Tuning an antibody Fv against GpW

The target is GpW protein from Pseudomonadota, possibly just one domain of it: MAFTAEQLATLESAAASGTLRVQFGDKVVQYQTLPDLLAAIRLARSDVLDDNTRCITRRRYAIYDRS

The starting binder is an antibody Fv, with heavy and light variable domains: VH: QVQLVQSGAEVKKPGSSVKVSCRASGGTFDEHLYSWVRQAPGQGLEWMGGIVPALDLTHYAQKFQGRVTITADASTSTAYMELSSLRSEDTAVYYCARSKYQKNPYYGYSTLYPPYWGQGTLVTVSS VL: AIRMTQSPSSVSASVGDRVTITCRASQSIGYNLAWYQQKPGKAPKLLIYSASSLASGVPSRFSGSGSGTDFTLTISSLQPEDFATYYCQQKDSSDTTFGPGTKVDIK

Modelled complex:
Amino acid sequence: MAFTAEQLATLESAAASGTLRVQFGDKVVQYQTLPDLLAAIRLARSDVLDDNTRCITRRRYAIYDRS
Amino acid sequence: QVQLVQSGAEVKKPGSSVKVSCRASGGTFDEHLYSWVRQAPGQGLEWMGGIVPALDLTHYAQKFQGRVTITADASTSTAYMELSSLRSEDTAVYYCARSKYQKNPYYGYSTLYPPYWGQGTLVTVSS
Amino acid sequence: AIRMTQSPSSVSASVGDRVTITCRASQSIGYNLAWYQQKPGKAPKLLIYSASSLASGVPSRFSGSGSGTDFTLTISSLQPEDFATYYCQQKDSSDTTFGPGTKVDIK
Repeated sequence: MAFTAEQLATLESAAASGTLRVQFGDKVVQYQTLPDLLAAIRLARSDVLDDNTRCITRRRYAIYDRS
Repeated sequence: QVQLVQSGAEVKKPGSSVKVSCRASGGTFDEHLYSWVRQAPGQGLEWMGGIVPALDLTHYAQKFQGRVTITADASTSTAYMELSSLRSEDTAVYYCARSKYQKNPYYGYSTLYPPYWGQGTLVTVSS
Repeated sequence: AIRMTQSPSSVSASVGDRVTITCRASQSIGYNLAWYQQKPGKAPKLLIYSASSLASGVPSRFSGSGSGTDFTLTISSLQPEDFATYYCQQKDSSDTTFGPGTKVDIK
């Protein structure tokens, strides 16, 4: 899943509020553990950083559920 | 066994700030959710916000947005809550809590609920 | 934010009584509900998570039920150590909220 900056903020708020159920527009993702949610956040931070720096030769959003 | 030990009681004047500490021991510090909950005398529990230290992730309840700051120091395994612009209605016991994954047999996945609580810190705001 | 209510606000009961406390959410929260016990001067103690799951070390006389908007905590045979205030908490939204509490008093 390719993450936007807005989706990243949603994941971060969920982790810090203790909710493992995250809504992305019409979709709901249920994380099983906090480490799983943190792993998703680490991935989302990498996606957002790579977009901002333009250092990725290949965009990853075609792999992720992003409309 | 996880222990959360909070700083001592404080007396503050209106308009000032207070910073309460919560030292964690008995395990890892950084990949856990630490929450702050307060309770005014004779009143119920009120969630203020939380932090996951590993990624410096914070969320504040809307009521406290702009007045509360939650931080953590991994080198001392300590979480902090600072509340600014104090008023008399901020007189309360302030608790820190750490969540644990609690597997739900009906859902097949875990949820986060805090079995670990600090002893509480009384903050009194009076003129 | 999701508003939580509890009923009754207080109850007087004797040792051995069956006590039932209800909690209602302003919108569906699925099973994302916890129950806590708090004695005067002490931190809250987690009793029930995910509506019906007993926390570690909690006696089996405590049970939880419900889903959606209506939830119940039951103490099947009240013991002297159960006189306390009981709070529910929803964990379905980012601004998690507590109910106002139900005080269980002696007689």

The site on GpW includes two helical patches, one formed by E12, A15, A16 and S17, the other by L34, P35, L38, I41, R42 and R45. Loop residues G18, T19, L20, Y31 and Q32 and strand residues R21 and Q30 complete it.

Binder residues carry H: for the heavy chain or L: for the light chain, and target residues have no prefix. Numbering runs sequentially along each chain and follows no antibody scheme. Every structure and every change in binding here is a prediction, not a measurement. In each round, a script makes substitutions in the incumbent, the best design so far, and the variant is compared with it.

1. What does H:S110L do in CDR-H3? Computed binding goes down. The small polar H:S110 forms a hydrogen bond with the backbone of Q32, and with leucine in its place the binder cannot be placed reliably on the target. A leucine side chain cannot form hydrogen bonds, which may matter in this setting, but there is no trustworthy structure to check. The starting design remains the incumbent.

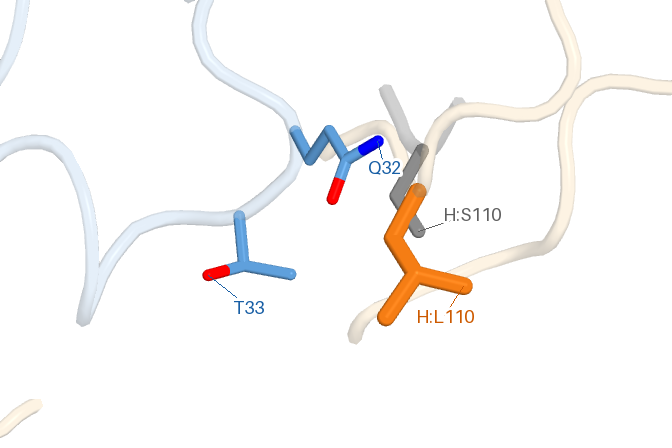
H:S110L beside Q32 and T33, with the old side chain in gray, the new one in orange and the target residues in blue. Throughout, dashed lines are the polar contacts of just the one model drawn; a bond that most other predictions lack is treated as absent in the text.

2. How does H:L33Y/H:K100E fare? The pair sends computed binding up. In CDR-H1, H:L33 touches only A16, whereas H:Y33 lies against A16, S17 and G18 and forms a hydrogen bond with the A16 backbone. Small residues leave their backbone accessible, which should suit a flat ring tipped with a hydroxyl. Elsewhere, H:L57 gains A16 and the framework residue H:W47 loses S17. Neither H:K100 nor H:E100, in CDR-H3, keeps a lasting hold on the target, so the tyrosine is the likelier contributor, though it is not tested alone. Both substitutions are carried forward.

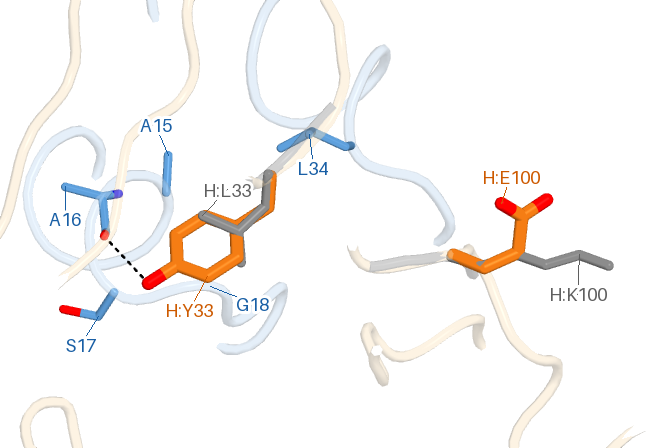
H:L33Y/H:K100E with A16, S17, G18 and nearby target residues, the old binder superimposed on the new pose.

3. What happens with H:Y33L/H:S110Y? Computed binding drops. Back at leucine, H:L33 keeps its contact with A16 but gives up the hydrogen bond, S17 and G18. H:Y110 still rests against Q32, trading the serine's hydrogen bond there for a backbone one with Q30. Losing the CDR-H1 tyrosine is a plausible cause, but the bulkier CDR-H3 residue could share the blame. Neither substitution is kept.

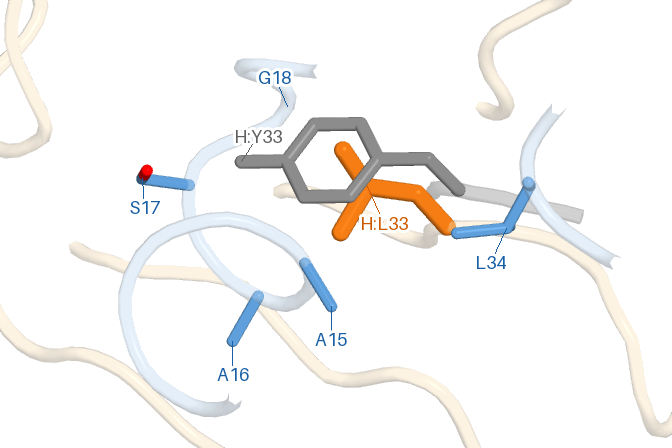
H:Y33L shown with A15, A16, S17, G18 and L34.

4. Where does H:K103R/H:S110L take the design? Computed binding goes up. H:L110 gives up the serine's hydrogen bond but settles against L20 as well as Q32, pairing one leucine with another. H:R103, also in CDR-H3, grazes Q32, where the lysine has no stable contact. H:Y101 shifts from T33 toward G18 and T19, and H:E31 gains P35, while H:H59 loses S17 and H:Y109 loosens from Q30. The same leucine lowers computed binding in round 1, so its effect seems to depend on context, whether that is the arginine, the round 2 substitutions or both. This variant becomes the incumbent.

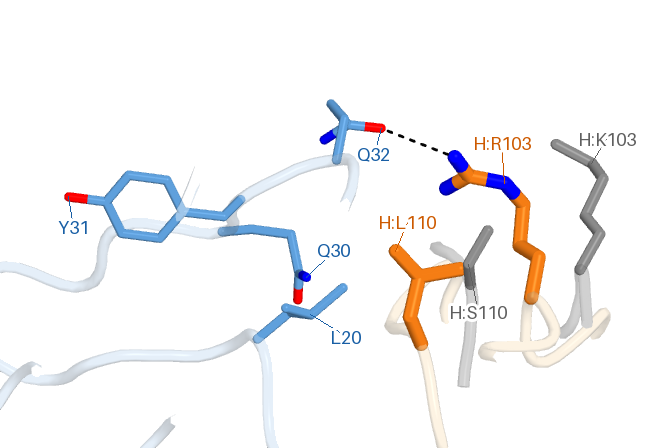
H:K103R/H:S110L with L20, Q30, Y31 and Q32, the old binder superimposed on the new pose.

5. What comes of H:L110Q? Computed binding falls sharply. The leucine sits against L20 and Q32, while the glutamine variant yields no dependable model of the complex. Glutamine is of broadly similar size but ends in a polar amide, so it is probably a poor substitute for a nonpolar contact with L20. The incumbent keeps H:L110.

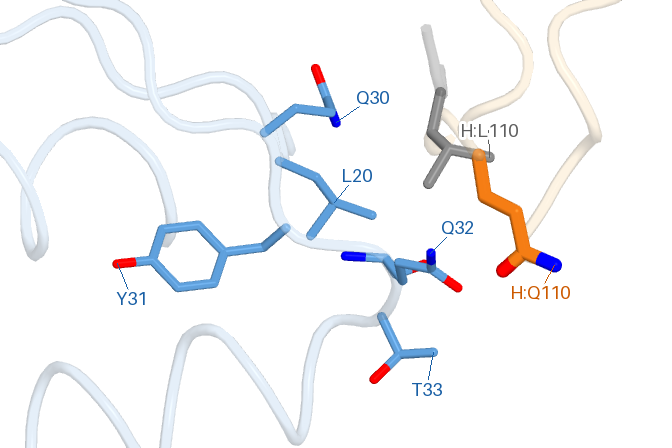
H:L110Q next to L20 and the stretch from Q30 to T33.

6. How does the design respond to H:E31D/H:R103N? Computed binding goes down a long way. In CDR-H1, H:E31 forms a salt bridge with R42 and touches P35 and L38. Aspartate has the same charge but is one carbon shorter, and it retains only P35, which suggests that reach matters here. H:N103 also loses the arginine's faint contact with Q32. The salt bridge is the more conspicuous loss, but the two effects cannot be separated, and both substitutions are discarded.

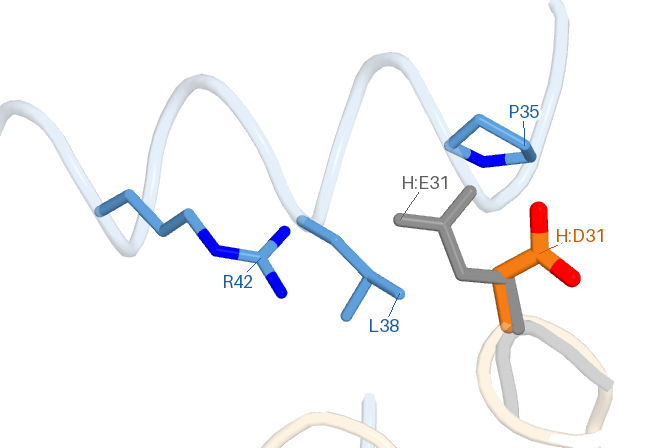
H:E31D facing P35, L38 and R42.

7. What is the effect of H:Y101Q? It moves computed binding down. This CDR-H3 tyrosine spreads across G18, T19, L20 and L34, whereas glutamine meets only T33. Nearby, H:L110 cedes L20 to H:L112 and gains a backbone hydrogen bond with Q30. A broad aromatic ring apparently covers this loop in a way that a slim, flexible amide cannot. The tyrosine stays.

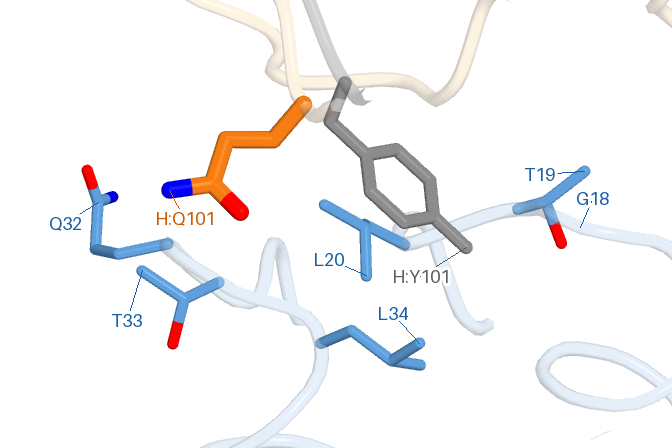
H:Y101Q among G18, T19, L20, Q32, T33 and L34.

8. What about H:H59F/H:Y109D? The result is a large drop in computed binding. In the incumbent, H:H59 of CDR-H2 contacts A16, and H:Y109 of CDR-H3 just brushes R21 and Q30. The variant's position on the target is too uncertain to read new contacts from. One substitution removes the histidine's polar nitrogens and the other replaces a ring with a short acid, and either could be responsible. The incumbent is unchanged.

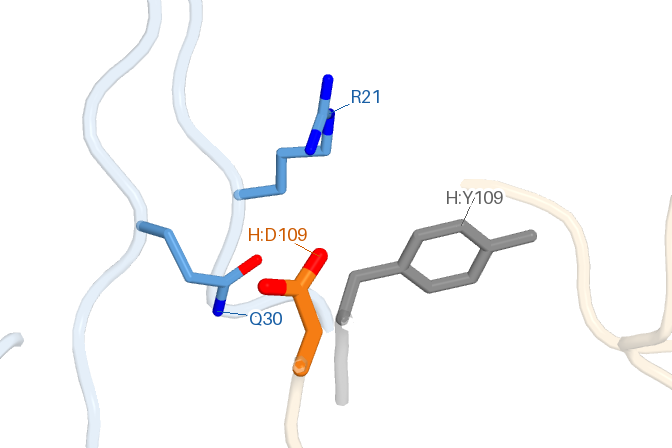
H:Y109D near R21 and Q30, the variant superimposed on the earlier design's pose.

9. How does H:R103D/H:L110R turn out? Computed binding declines. H:D103 loses the light touch on Q32, and H:R110 exchanges the leucine's contacts with L20 and Q32 for a backbone hydrogen bond with Q30. H:Y101 also comes away from G18 and T19, although H:Y109 closes in on Q30. As in round 5, a polar replacement for the leucine seems unhelpful, but the charge reversal in H:R103D may contribute too. Neither is carried forward.

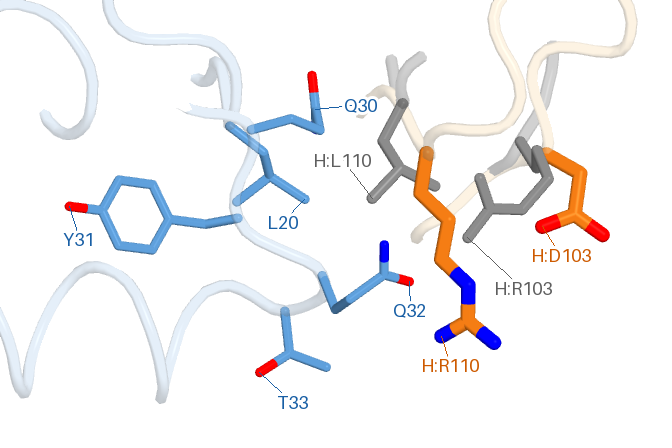
H:R103D/H:L110R with L20, Q30, Y31, Q32 and T33.

10. What follows from H:H32W/H:Y33M in CDR-H1? Computed binding goes steeply down. H:H32 only skims L34, while H:Y33 covers A16 and G18 and holds its hydrogen bond to the A16 backbone. No reliable arrangement emerges for the variant. Methionine lacks the tyrosine's ring and hydroxyl, and tryptophan may crowd the loop, so there are two possible causes. The incumbent stands.

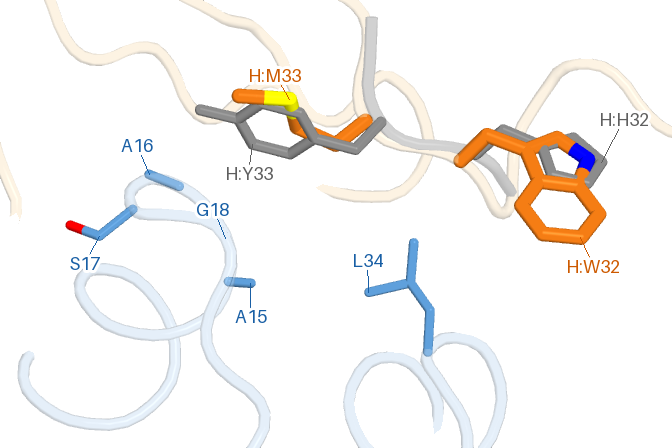
H:H32W/H:Y33M with A15 through G18 and L34, the variant superimposed on the earlier design's pose.

11. What does H:Y109E/H:P114L do in CDR-H3? Computed binding rises. H:Y109 has only glancing contact with R21 and Q30 and H:P114 has no lasting contact, and neither replacement engages the target steadily. The gains lie elsewhere: H:Y101 forms a hydrogen bond with the G18 backbone while letting go of T19, H:H59 regains S17, and L:K91 reaches G18. Removing a bulky ring or a rigid proline may let the loop settle differently, though the contacts do not show which matters. Both substitutions join the incumbent.

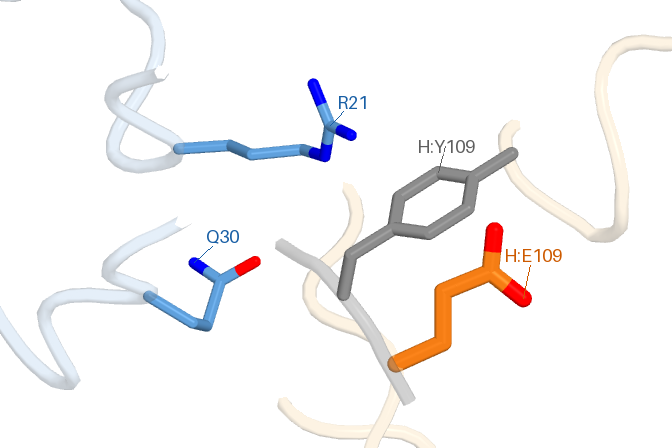
H:Y109E shown with R21 and Q30.

12. How does H:R103L/H:L110F compare? Computed binding stays about level. In the current incumbent, H:R103 forms a hydrogen bond with Q32, and H:L110 lies against L20, Q30 and Q32. In the variant, H:L103 takes over Q30 and Q32 while H:F110 covers T19 and L20. The two nonpolar residues share out much the same surface, which may offset the lost hydrogen bond. With no clear gain, the incumbent is retained.

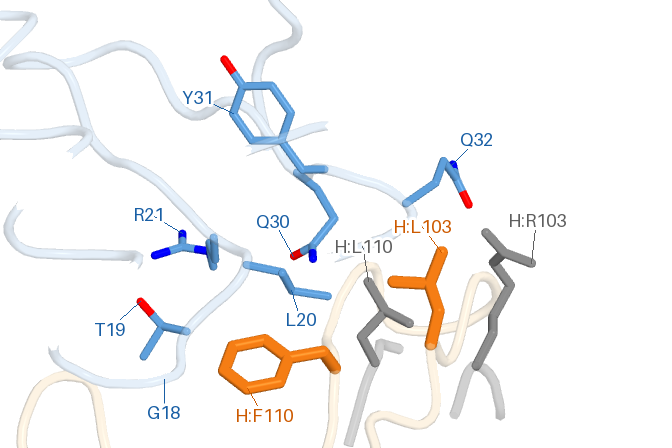
H:R103L/H:L110F with G18 through R21 and Q30 through Q32.

13. What happens with H:L55I in CDR-H2? Computed binding goes down by a wide margin. Both isomers touch L38, I41 and R45 and make a backbone hydrogen bond with R45, so the local contacts do not explain it. Elsewhere, H:V52 loses L34, H:L57 loses A16, and H:Y101 loses its hydrogen bond to G18. Isoleucine branches closer to the backbone, which may change how the whole binder is seated. The leucine is kept.

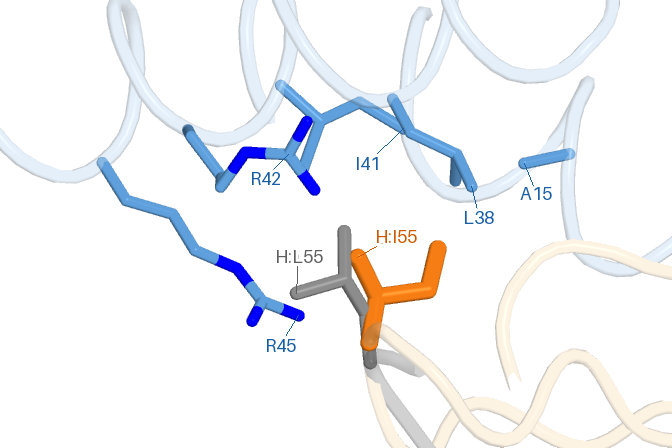
H:L55I with A15, L38, I41, R42 and R45.

14. What comes of L:T96I in CDR-L3? Computed binding moves up. Neither threonine nor isoleucine makes a persistent contact with the target, so the effect looks indirect. In the same loop, L:K91 gains a hydrogen bond with T19 and L:S93 gains a backbone one with that residue, while in the heavy chain H:L112 loses G18. The more hydrophobic side chain may help position CDR-L3 from within the antibody. The substitution is carried forward.

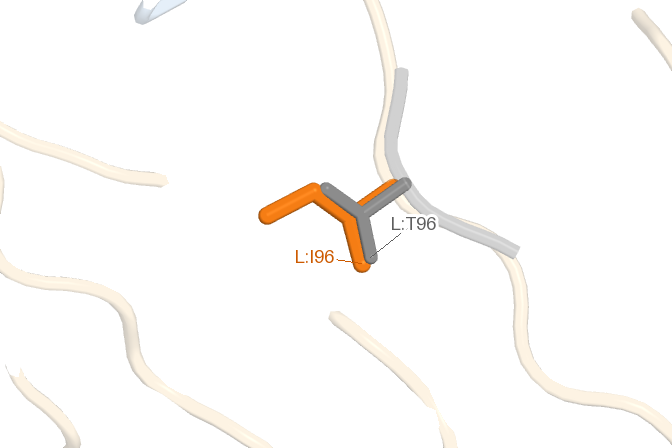
L:T96I, with no target residue close enough to be drawn.

15. How does H:L55R fare? Computed binding takes a steep fall. H:L55 nestles against L38, I41 and R45, and the arginine variant cannot be modelled on the target with any certainty. A long, positively charged side chain is probably ill suited to a hydrophobic patch bordered by R42 and R45. The incumbent keeps its leucine.

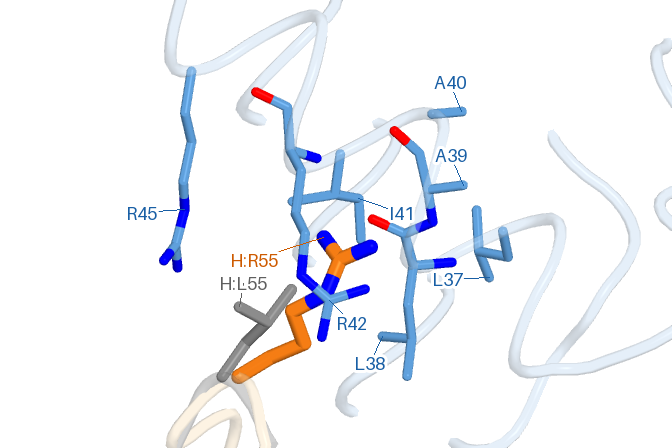
H:L55R with L38, I41, R42, R45 and their neighbours, the variant superimposed on the earlier design's pose.

The best design overall is the one from round 14, carrying H:L33Y/H:K100E/H:K103R/H:Y109E/H:S110L/H:P114L/L:T96I. Its computed binding is far above that of the starting design, and its interface is predicted with confidence.

Its sequence is: VH: QVQLVQSGAEVKKPGSSVKVSCRASGGTFDEHYYSWVRQAPGQGLEWMGGIVPALDLTHYAQKFQGRVTITADASTSTAYMELSSLRSEDTAVYYCARSEYQRNPYYGELTLYLPYWGQGTLVTVSS VL: AIRMTQSPSSVSASVGDRVTITCRASQSIGYNLAWYQQKPGKAPKLLIYSASSLASGVPSRFSGSGSGTDFTLTISSLQPEDFATYYCQQKDSSDITFGPGTKVDIK

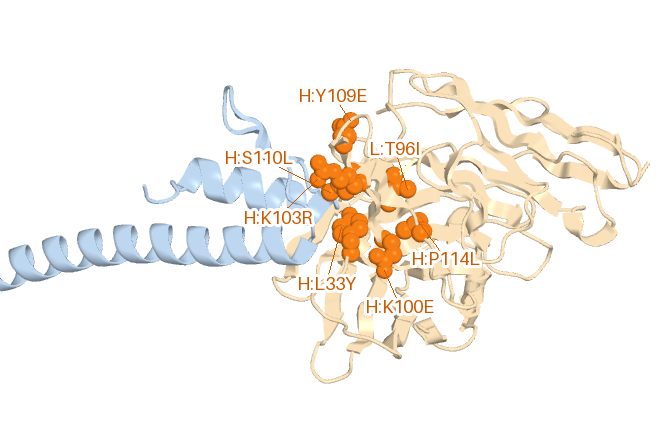
The whole final complex, with the target in pale blue, the binder in pale orange and the side chains that differ from the start as orange spheres.

So what does GpW want from a binder? Along the helical patch from L34 to R45, the predictions favor nonpolar contact with an acid at its edge. H:V52 covers L34 and L38, H:L55 covers L38, I41 and R45, and H:E31 is long enough to pair with R42. Around A16 to L20, they favor aromatic rings that can form hydrogen bonds with the target backbone, namely H:Y33 and H:Y101, supported by H:L57 and H:H59 and by hydrogen bonds from L:K91 and L:S93 to T19.

At L20, Q30 and Q32, they favor a nonpolar H:L110 alongside H:R103, with H:F110 and H:L103 together about as good, although H:S110L alone does not help the starting design. Substitutions in the CDR3 loops that make no steady contact are also worth exploring, since they can coincide with new hydrogen bonds elsewhere.

The clearest things to avoid in these predictions are isoleucine or arginine in place of H:L55, and glutamine in place of H:Y101 or H:L110. Shortening H:E31 and replacing H:Y33 or H:H59 also look unfavorable, though that evidence comes only from paired substitutions.